The target was BolA, a DNA-binding transcriptional regulator from Acidithiobacillaceae: MNQQVLEQLIEDALHPEFLEIKDRSKAHSSHEQSDGGGHYELRIVCHQFEGMAPLARHRLVNAATESVREKIHALAVKAYTPDEFAALNKPRTQRPTISLNTQ

The starting binder was a 123-residue nanobody, numbered here sequentially along its chain: QWQLVESGGGLVQAGGSLRLSCTASGFPEEPSREGWYRQTAGNEREWVAFIYENGKINYADSVKGRFTISRDNAKNTVYLQMNSLKPEDTAVYYCAAGVRVPGGDTIIAQPYWGQGTPVTVSS

Co-folded model of the target and the binder:
């Protein structure tokens, strides 16, 4: 099972504080071939991404998953620090002003 | 829901040893992993050691050979034995636990953190 193997490879290499793996193959399945190629979406949150540019983070994820790359047709990766991930989930991430926050 | 309590931090001289404990309280789910992070002043939290539900153990390169993680299931406690301590090991040490969220997709989250236990290694 590629999803369980993906999980273990990422845990071993990155030790993420949050890991989500979505199998998107069924969203394309009306014409899916029987060869087992998959489409995966990956969201990874690690403290250790701090100070790293996005390309460097993606290189770490790609290196961690290299052994199964031939079994994956598409792998979409979103790699965040905890602060970046929290900022994405807030309804409004505008810089707060003191007057607005004291209301 | 788990609550994690660290203990065993303190002041120790370089070359010394210290054992940290992390005891879970409440009715536990089976964790997918348990382990330790540390944070020095002005830096991001970094992972130190983890023990997984299948018994696998991982250490950060900076602590391999000096630190040992272990678990006592009867006491619901994870230990970090820290030997040959160096001044650069000075940090606040945090216990953390990760769980697998039930469902169809893989979701592993680490919502359980201790409050931290300070360790100071004097030269």
């Amino acid at each position: 099972m590629n999803q369980q193997v993906l999980e273990q490879l990422i845990e071993d290499a990155l030790h993420p504080e949050f890991l989500e793996i979505k199998d998107r193959s069924k969203a394309h399945s009306s014409h899916e071939q029987s060869d087992g190629g998959g489409h995966y979406e990956l969201r990874i949150v690690c403290h250790q991404f701090e100070g790293m540019a996005p390309l460097a983070r993606h290189r770490l994820v790609n290196a961690a998953t290299e052994s199964v790359r031939e079994k994956i047709h598409a792998l979409a990766v979103k790699a965040y620090t905890p602060d970046e991930f929290a900022a994405l989930n807030k309804p409004r991430t505008q810089r707060p002003t003191i007057s607005l926050n004291t209301q | 829901q788990w609550q994690l309590v660290e203990s065993g931090g303190g002041l120790v001289q370089a070359g010394g040893s210290l054992r940290l404990s992390c005891t879970a309280s409440g009715f536990p789910e089976e964790p997918s992993r348990e382990g330790w992070y540390r944070q020095t002043a002005g830096n991001e939290r970094e992972w130190v050691a983890f023990i997984y539900e299948n018994g696998k153990i991982n250490y950060a390169d900076s602590v391999k050979g000096r630190f040992t993680i272990s678990r006592d299931n009867a006491k619901n406690t994870v230990y970090l034995q820290m030997n040959s301590l160096k001044p650069e090991d000075t940090a606040v040490y945090y216990c953390a636990a990760g769980v697998r969220v039930p469902g169809g997709d893989t979701i592993i989250a680490q919502p359980y953190w201790g409050q931290g236990t300070p360790v100071t290694v004097s030269s």

The site combined an acidic helix, bearing target E7, E11 and D12, with a strand running from E17 to D23. The binder's CDR3 loop paired with that strand through backbone hydrogen bonds, while its R100, R33 and K56 formed salt bridges to the helix. CDR2 and the framework gathered around target H15. All the structures and outcomes here came from prediction, and none was measured.

## Mutant 1

Each mutant was compared with the parent, the best design so far. For K56N in CDR2 with R100K and A109L in CDR3, the predicted call was worse. K56 had paired with target D12, R100 with target E7, and A109 had rested on target F18. The mutant could not be placed reliably, but losing the charge at 56 may have hurt.

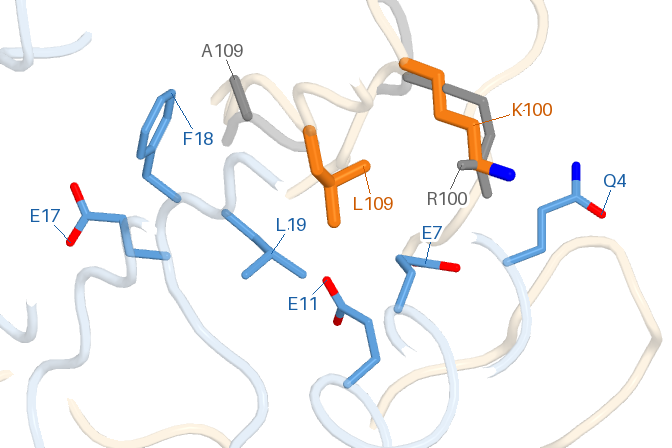
A109L and R100K are shown near target E7 and F18, with old side chains gray, new ones orange and target residues blue. Dashes in these pictures mark polar contacts in a single prediction; the discussion ignores those that don't recur across predictions.

## Mutant 2

When N54Q in CDR2 and I108S in CDR3 were modeled, the complex was destabilized. N54 had made no lasting contact, whereas I108 had lain against target E7 and L19. No dependable structure emerged, though serine was plausibly too small and polar to replace that packing.

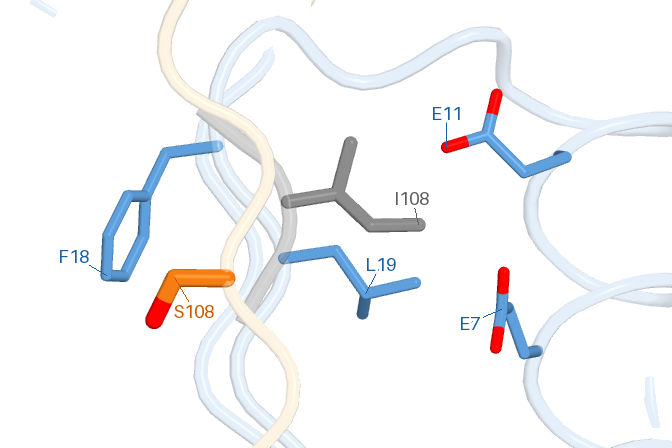
I108S is overlaid on the parent's pose beside target E7 and L19.

## Mutant 3

With Y52N in CDR2 and G104Y and I107E in CDR3 introduced, predicted affinity fell sharply. Y52 and G104 had only grazed the target, but I107 had leaned on target F18. The new arrangement was uncertain; glutamate probably made a poor partner for an aromatic ring surrounded by acids.

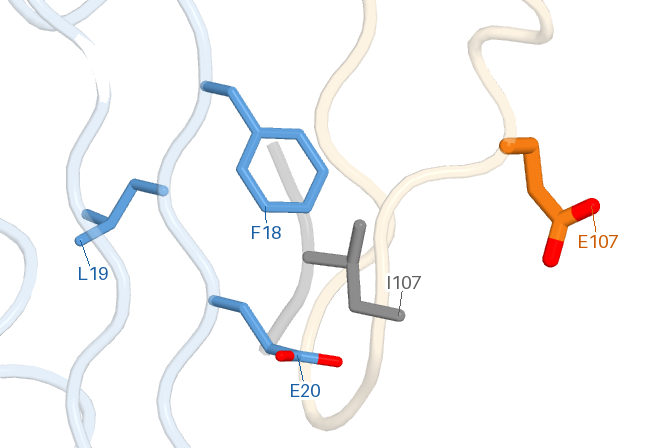
I107E is laid onto the parent's pose near target F18 and E20.

## Mutant 4

Our model suggested that Y52P, G104N and I108E greatly hindered recognition of the target. Without a trustworthy complex, the likely explanation was that position 108 traded hydrophobic packing for repulsion from target E7. Proline might also have distorted CDR2.

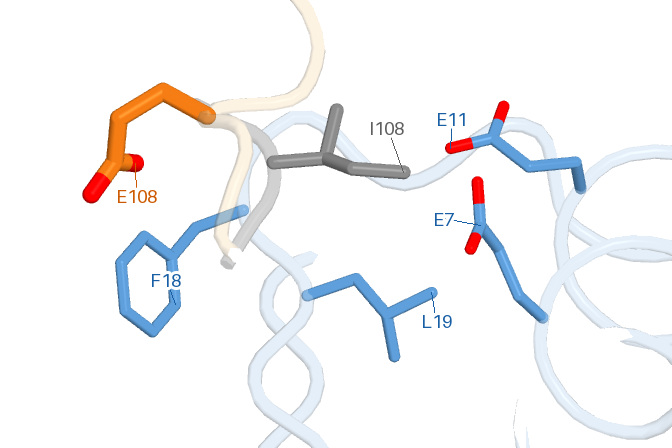
I108E is superimposed on the parent's pose by target E7, E11 and L19.

## Mutant 5

For Y52T with the CDR3 substitutions V101Y and D105T, the computed call was far worse. D105 had touched target K22, V101 had no regular partner, and Y52 had merely brushed target E11 and H15. The mutant found no convincing position, and those sparse contacts did not explain the loss.

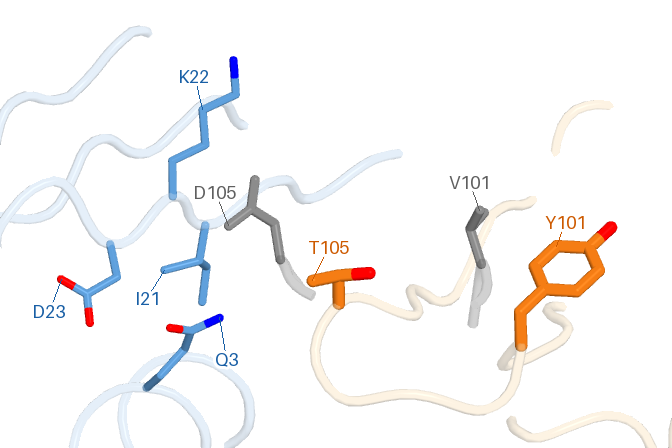
D105T and V101Y are overlaid on the parent's pose, with target K22 and D23.

## Mutant 6

When P102E, A109K and Q110R, all in CDR3, were modeled, the complex was greatly stabilized. Where A109 had rested on target F18, K109 formed salt bridges with target E7 and E11 and a backbone hydrogen bond with target L19. Position 110 moved from target E17 to F18, while E102 just brushed target Q4.

The loop had apparently slid along the strand by one residue: T106 lost its backbone bond to target I21, and D105 gained backbone bonds to target Q3 and D23. Lysine seemed well suited to the acidic helix, although no substitution was tested alone. This mutant became the parent.

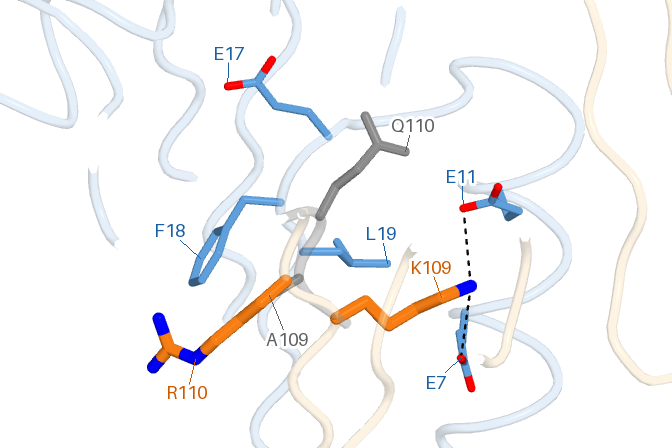
A109K and Q110R are shown with target E7, E11, F18 and L19.

## Mutant 7

With R33S in CDR1 and Y52L and K56L in CDR2 introduced, expected affinity dropped steeply. In the new parent, R33 had a salt bridge and Y52 a hydrogen bond to target E11, while K56 paired with target D12. No reliable placement was found, probably because the replacements stripped away this polar grip on the helix.

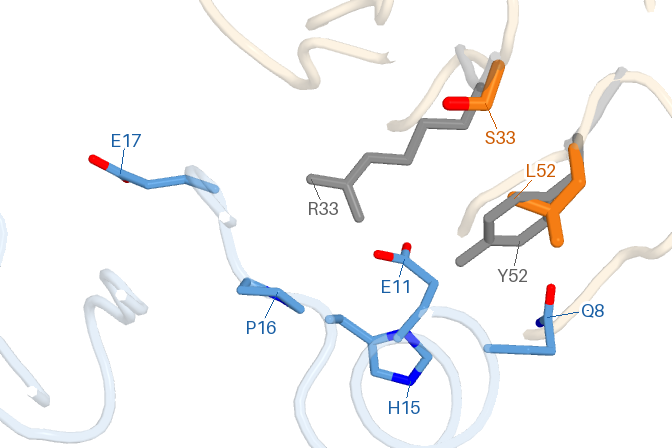
R33S and Y52L are laid onto the parent's pose near target E11 and P16.

## Mutant 8

Our model suggested that I108L and R110N in CDR3 severely impaired recognition. Both original side chains had pressed against target F18, and I108 also against target E20. The mutant's geometry remained unresolved, but altered branching and a shorter, uncharged residue at 110 may have loosened the fit around that ring.

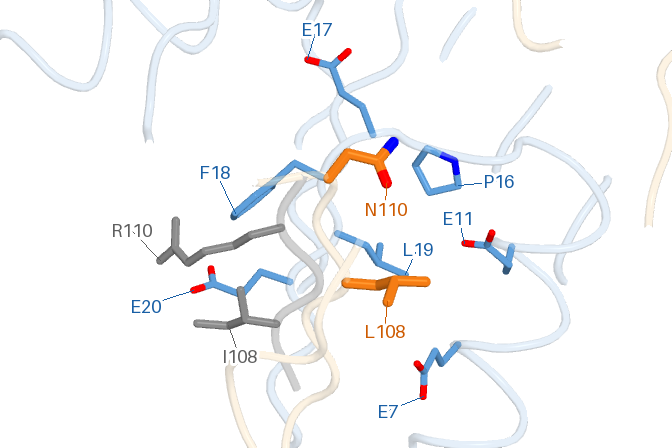
I108L and R110N are overlaid on the parent's pose around target F18 and E20.

## Mutant 9

For R33K with R100N, the predicted call was far worse. K33 preserved arginine's salt bridge to target E11 and its hydrogen bond to the backbone of target P16. N100, however, scarcely reached target E7, losing that salt bridge, and K109 lost its bridge to target E11. The charged contacts appeared to depend on one another.

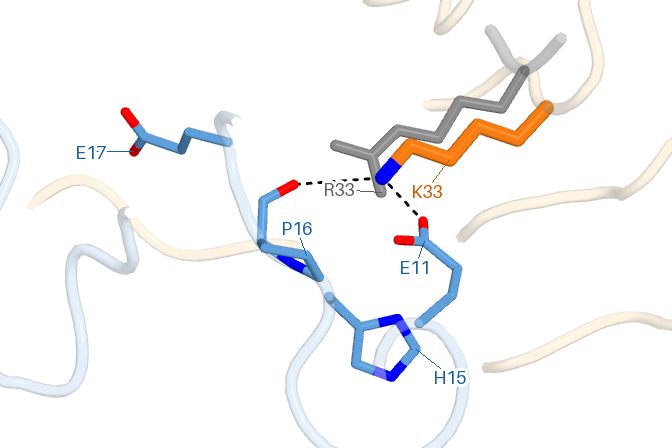
R33K is shown beside target E11 and P16.

## Mutant 10

When Y52N, R100N and D105R were modeled, the complex was strongly destabilized. Y52 and R100 had held target E11 and E7, and D105 had sat against target D23. No clear binding mode remained; the short asparagines presumably could not reach the helix as their predecessors had.

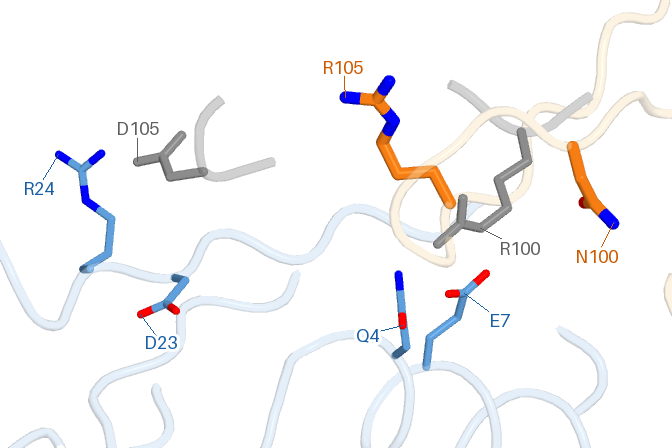
D105R and R100N are superimposed on the parent's pose near target E7 and D23.

## Mutant 11

With K56R, D105G and K109L introduced, predicted affinity fell. R56 kept the salt bridge to target D12, and G105 kept its backbone bonds, though not the packing on target D23. L109 retained only the backbone bond to target L19, making the lost bridges to target E7 and E11 a likely cause. Binder N58 also slipped off target H15.

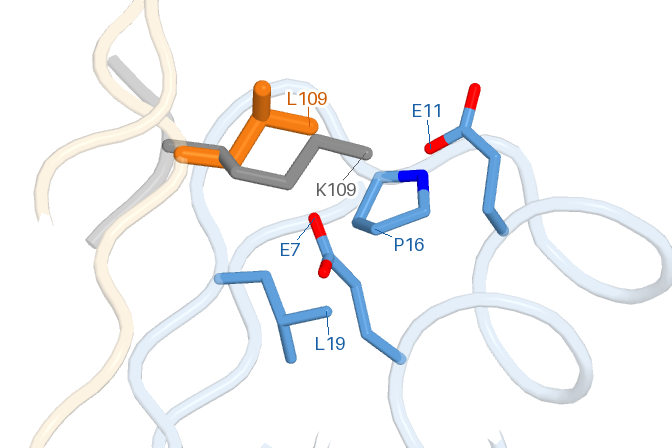
K109L is shown with target E7, E11 and L19.

## Mutant 12

Our model suggested that R33L, D105N and K109N greatly weakened recognition. R33 and K109 had both offered positive charge to target E11, while D105 had bonded through its backbone. The complex could not be modeled with confidence, but neutralizing those basic residues seemed the likeliest problem.

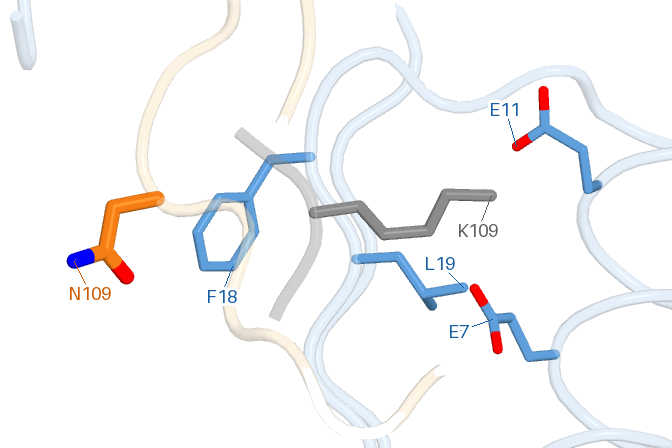
K109N is laid onto the parent's pose beside target E7 and E11.

## Mutant 13

For D105T, K109Y and P111N, all in CDR3, the computed call was far worse. T105 preserved the existing contacts, and N111 added a backbone hydrogen bond to target E17, one that proline had not made. Y109 stayed on target L19 but gave up the salt bridges to the helix, a loss that apparently outweighed the new bond.

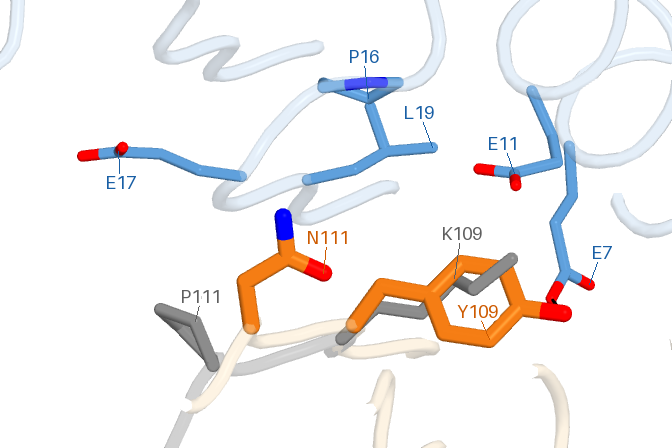
K109Y and P111N are shown near target E7, E11, E17 and L19.

## Mutant 14

When Y52W, D105T and P111N were modeled, the complex was destabilized. T105 and N111 behaved as before, and the smaller penalty with K109 retained fitted a role for its charge. W52 still lay against target E11 but no longer hydrogen-bonded to it, hinting that tyrosine's hydroxyl mattered.

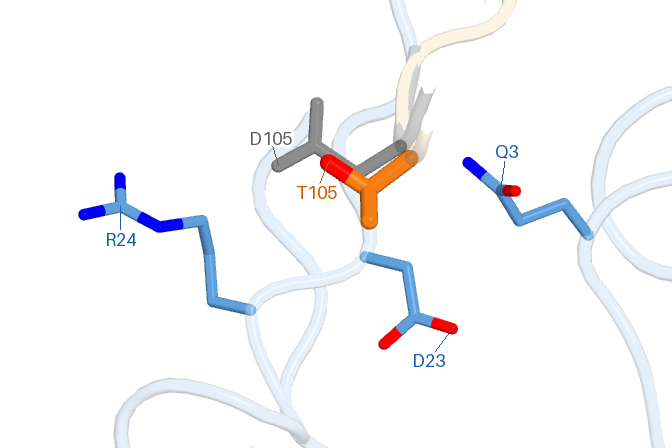
D105T is shown beside target Q3, D23 and R24.

## Mutant 15

With N58V in CDR2 and V101Y in CDR3 introduced, predicted affinity rose. V58 sat against target H15, as asparagine had, and position 101 still had no persistent target contact. Valine may have offered the histidine ring a better nonpolar surface, or tyrosine may have steadied the loop, but the contacts did not settle it. Both substitutions were carried into the new parent.

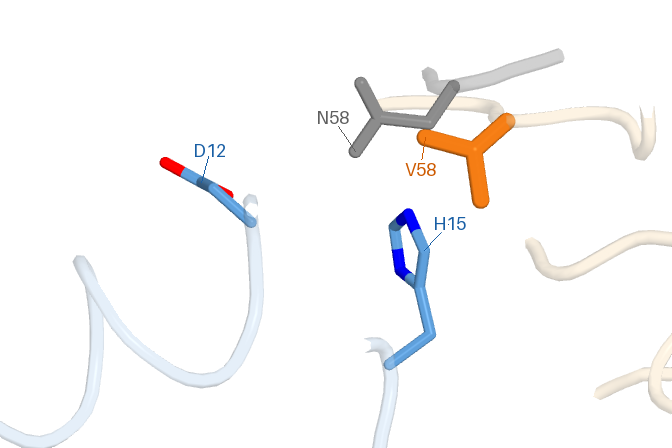
N58V is shown with target D12 and H15.

## Mutant 16

Our model suggested that R33K, E102N and I108W badly hindered recognition, leaving the binder's position uncertain. Lysine at 33 had earlier preserved its local contacts, albeit in a losing mutant, and E102 had hardly touched target Q4. Suspicion therefore fell on tryptophan, perhaps too bulky for isoleucine's place against target F18 and E20.

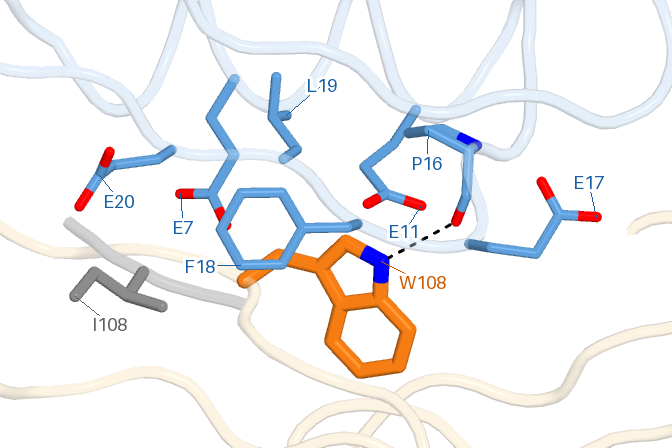
I108W is overlaid on the parent's pose near target F18 and E20.

## Mutant 17

For D105T with K109Y, the predicted call was far worse. T105 again kept its contacts. Y109 lay against target E17 and L19, and P111 gained contact with target F18, but extra packing seemingly could not replace lysine's salt bridges. Framework E44 also lost a hydrogen bond to the backbone of target D83.

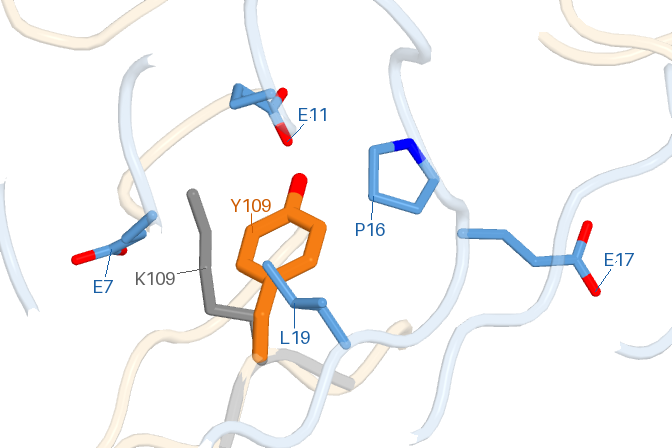
K109Y is shown among target E7, E11, E17 and L19.

## Mutant 18

When K56N and K109M were modeled, the complex was greatly destabilized. N56 let go of target D12, and M109 kept only its backbone bond to target L19. New contacts from framework R45 to target H47 and from P111 to target F18 did not compensate. Methionine roughly matches lysine in length, so the result again pointed to charge.

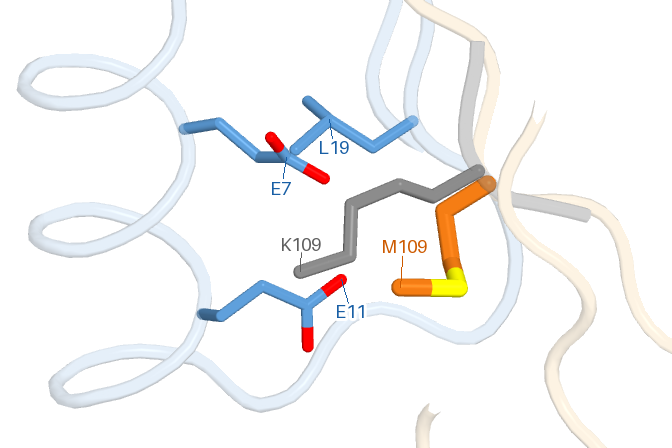
K109M is shown beside target E7, E11 and L19.

## The final design

The best design was mutant 15, which carried N58V, V101Y, P102E, A109K and Q110R. Its interface was confidently modeled, and it was predicted to bind far better than the start.

Its sequence was: QWQLVESGGGLVQAGGSLRLSCTASGFPEEPSREGWYRQTAGNEREWVAFIYENGKIVYADSVKGRFTISRDNAKNTVYLQMNSLKPEDTAVYYCAAGVRYEGGDTIIKRPYWGQGTPVTVSS

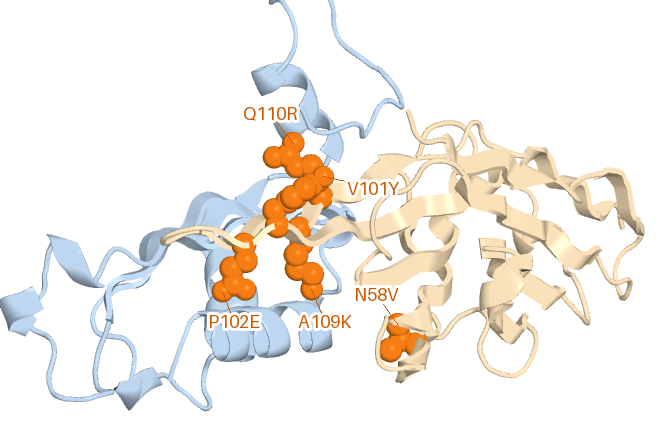
The whole final complex is shown with the target pale blue, the binder pale orange and side chains that differ from the start as orange spheres.

So what did this target want? Because substitutions always came in groups, each preference was an inference. Above all, the predictions favored long, positive side chains facing the acidic helix: K109 between target E7 and E11, R100 at target E7, R33 at target E11, and a basic residue at 56 for target D12. They also favored a hydrogen-bonding tyrosine at 52 beside target E11.

Along the strand, the favored CDR3 paired its backbone at 105, 107 and 109 with target D23, I21 and L19, while I108 and R110 covered target F18. Nearby, binder V58 and W47 gave target H15 nonpolar neighbors. The predictions argued against neutral replacements for the basic residues, even large ones that packed well, against acids at 107 or 108, and against changing the size or shape of the isoleucine at 108.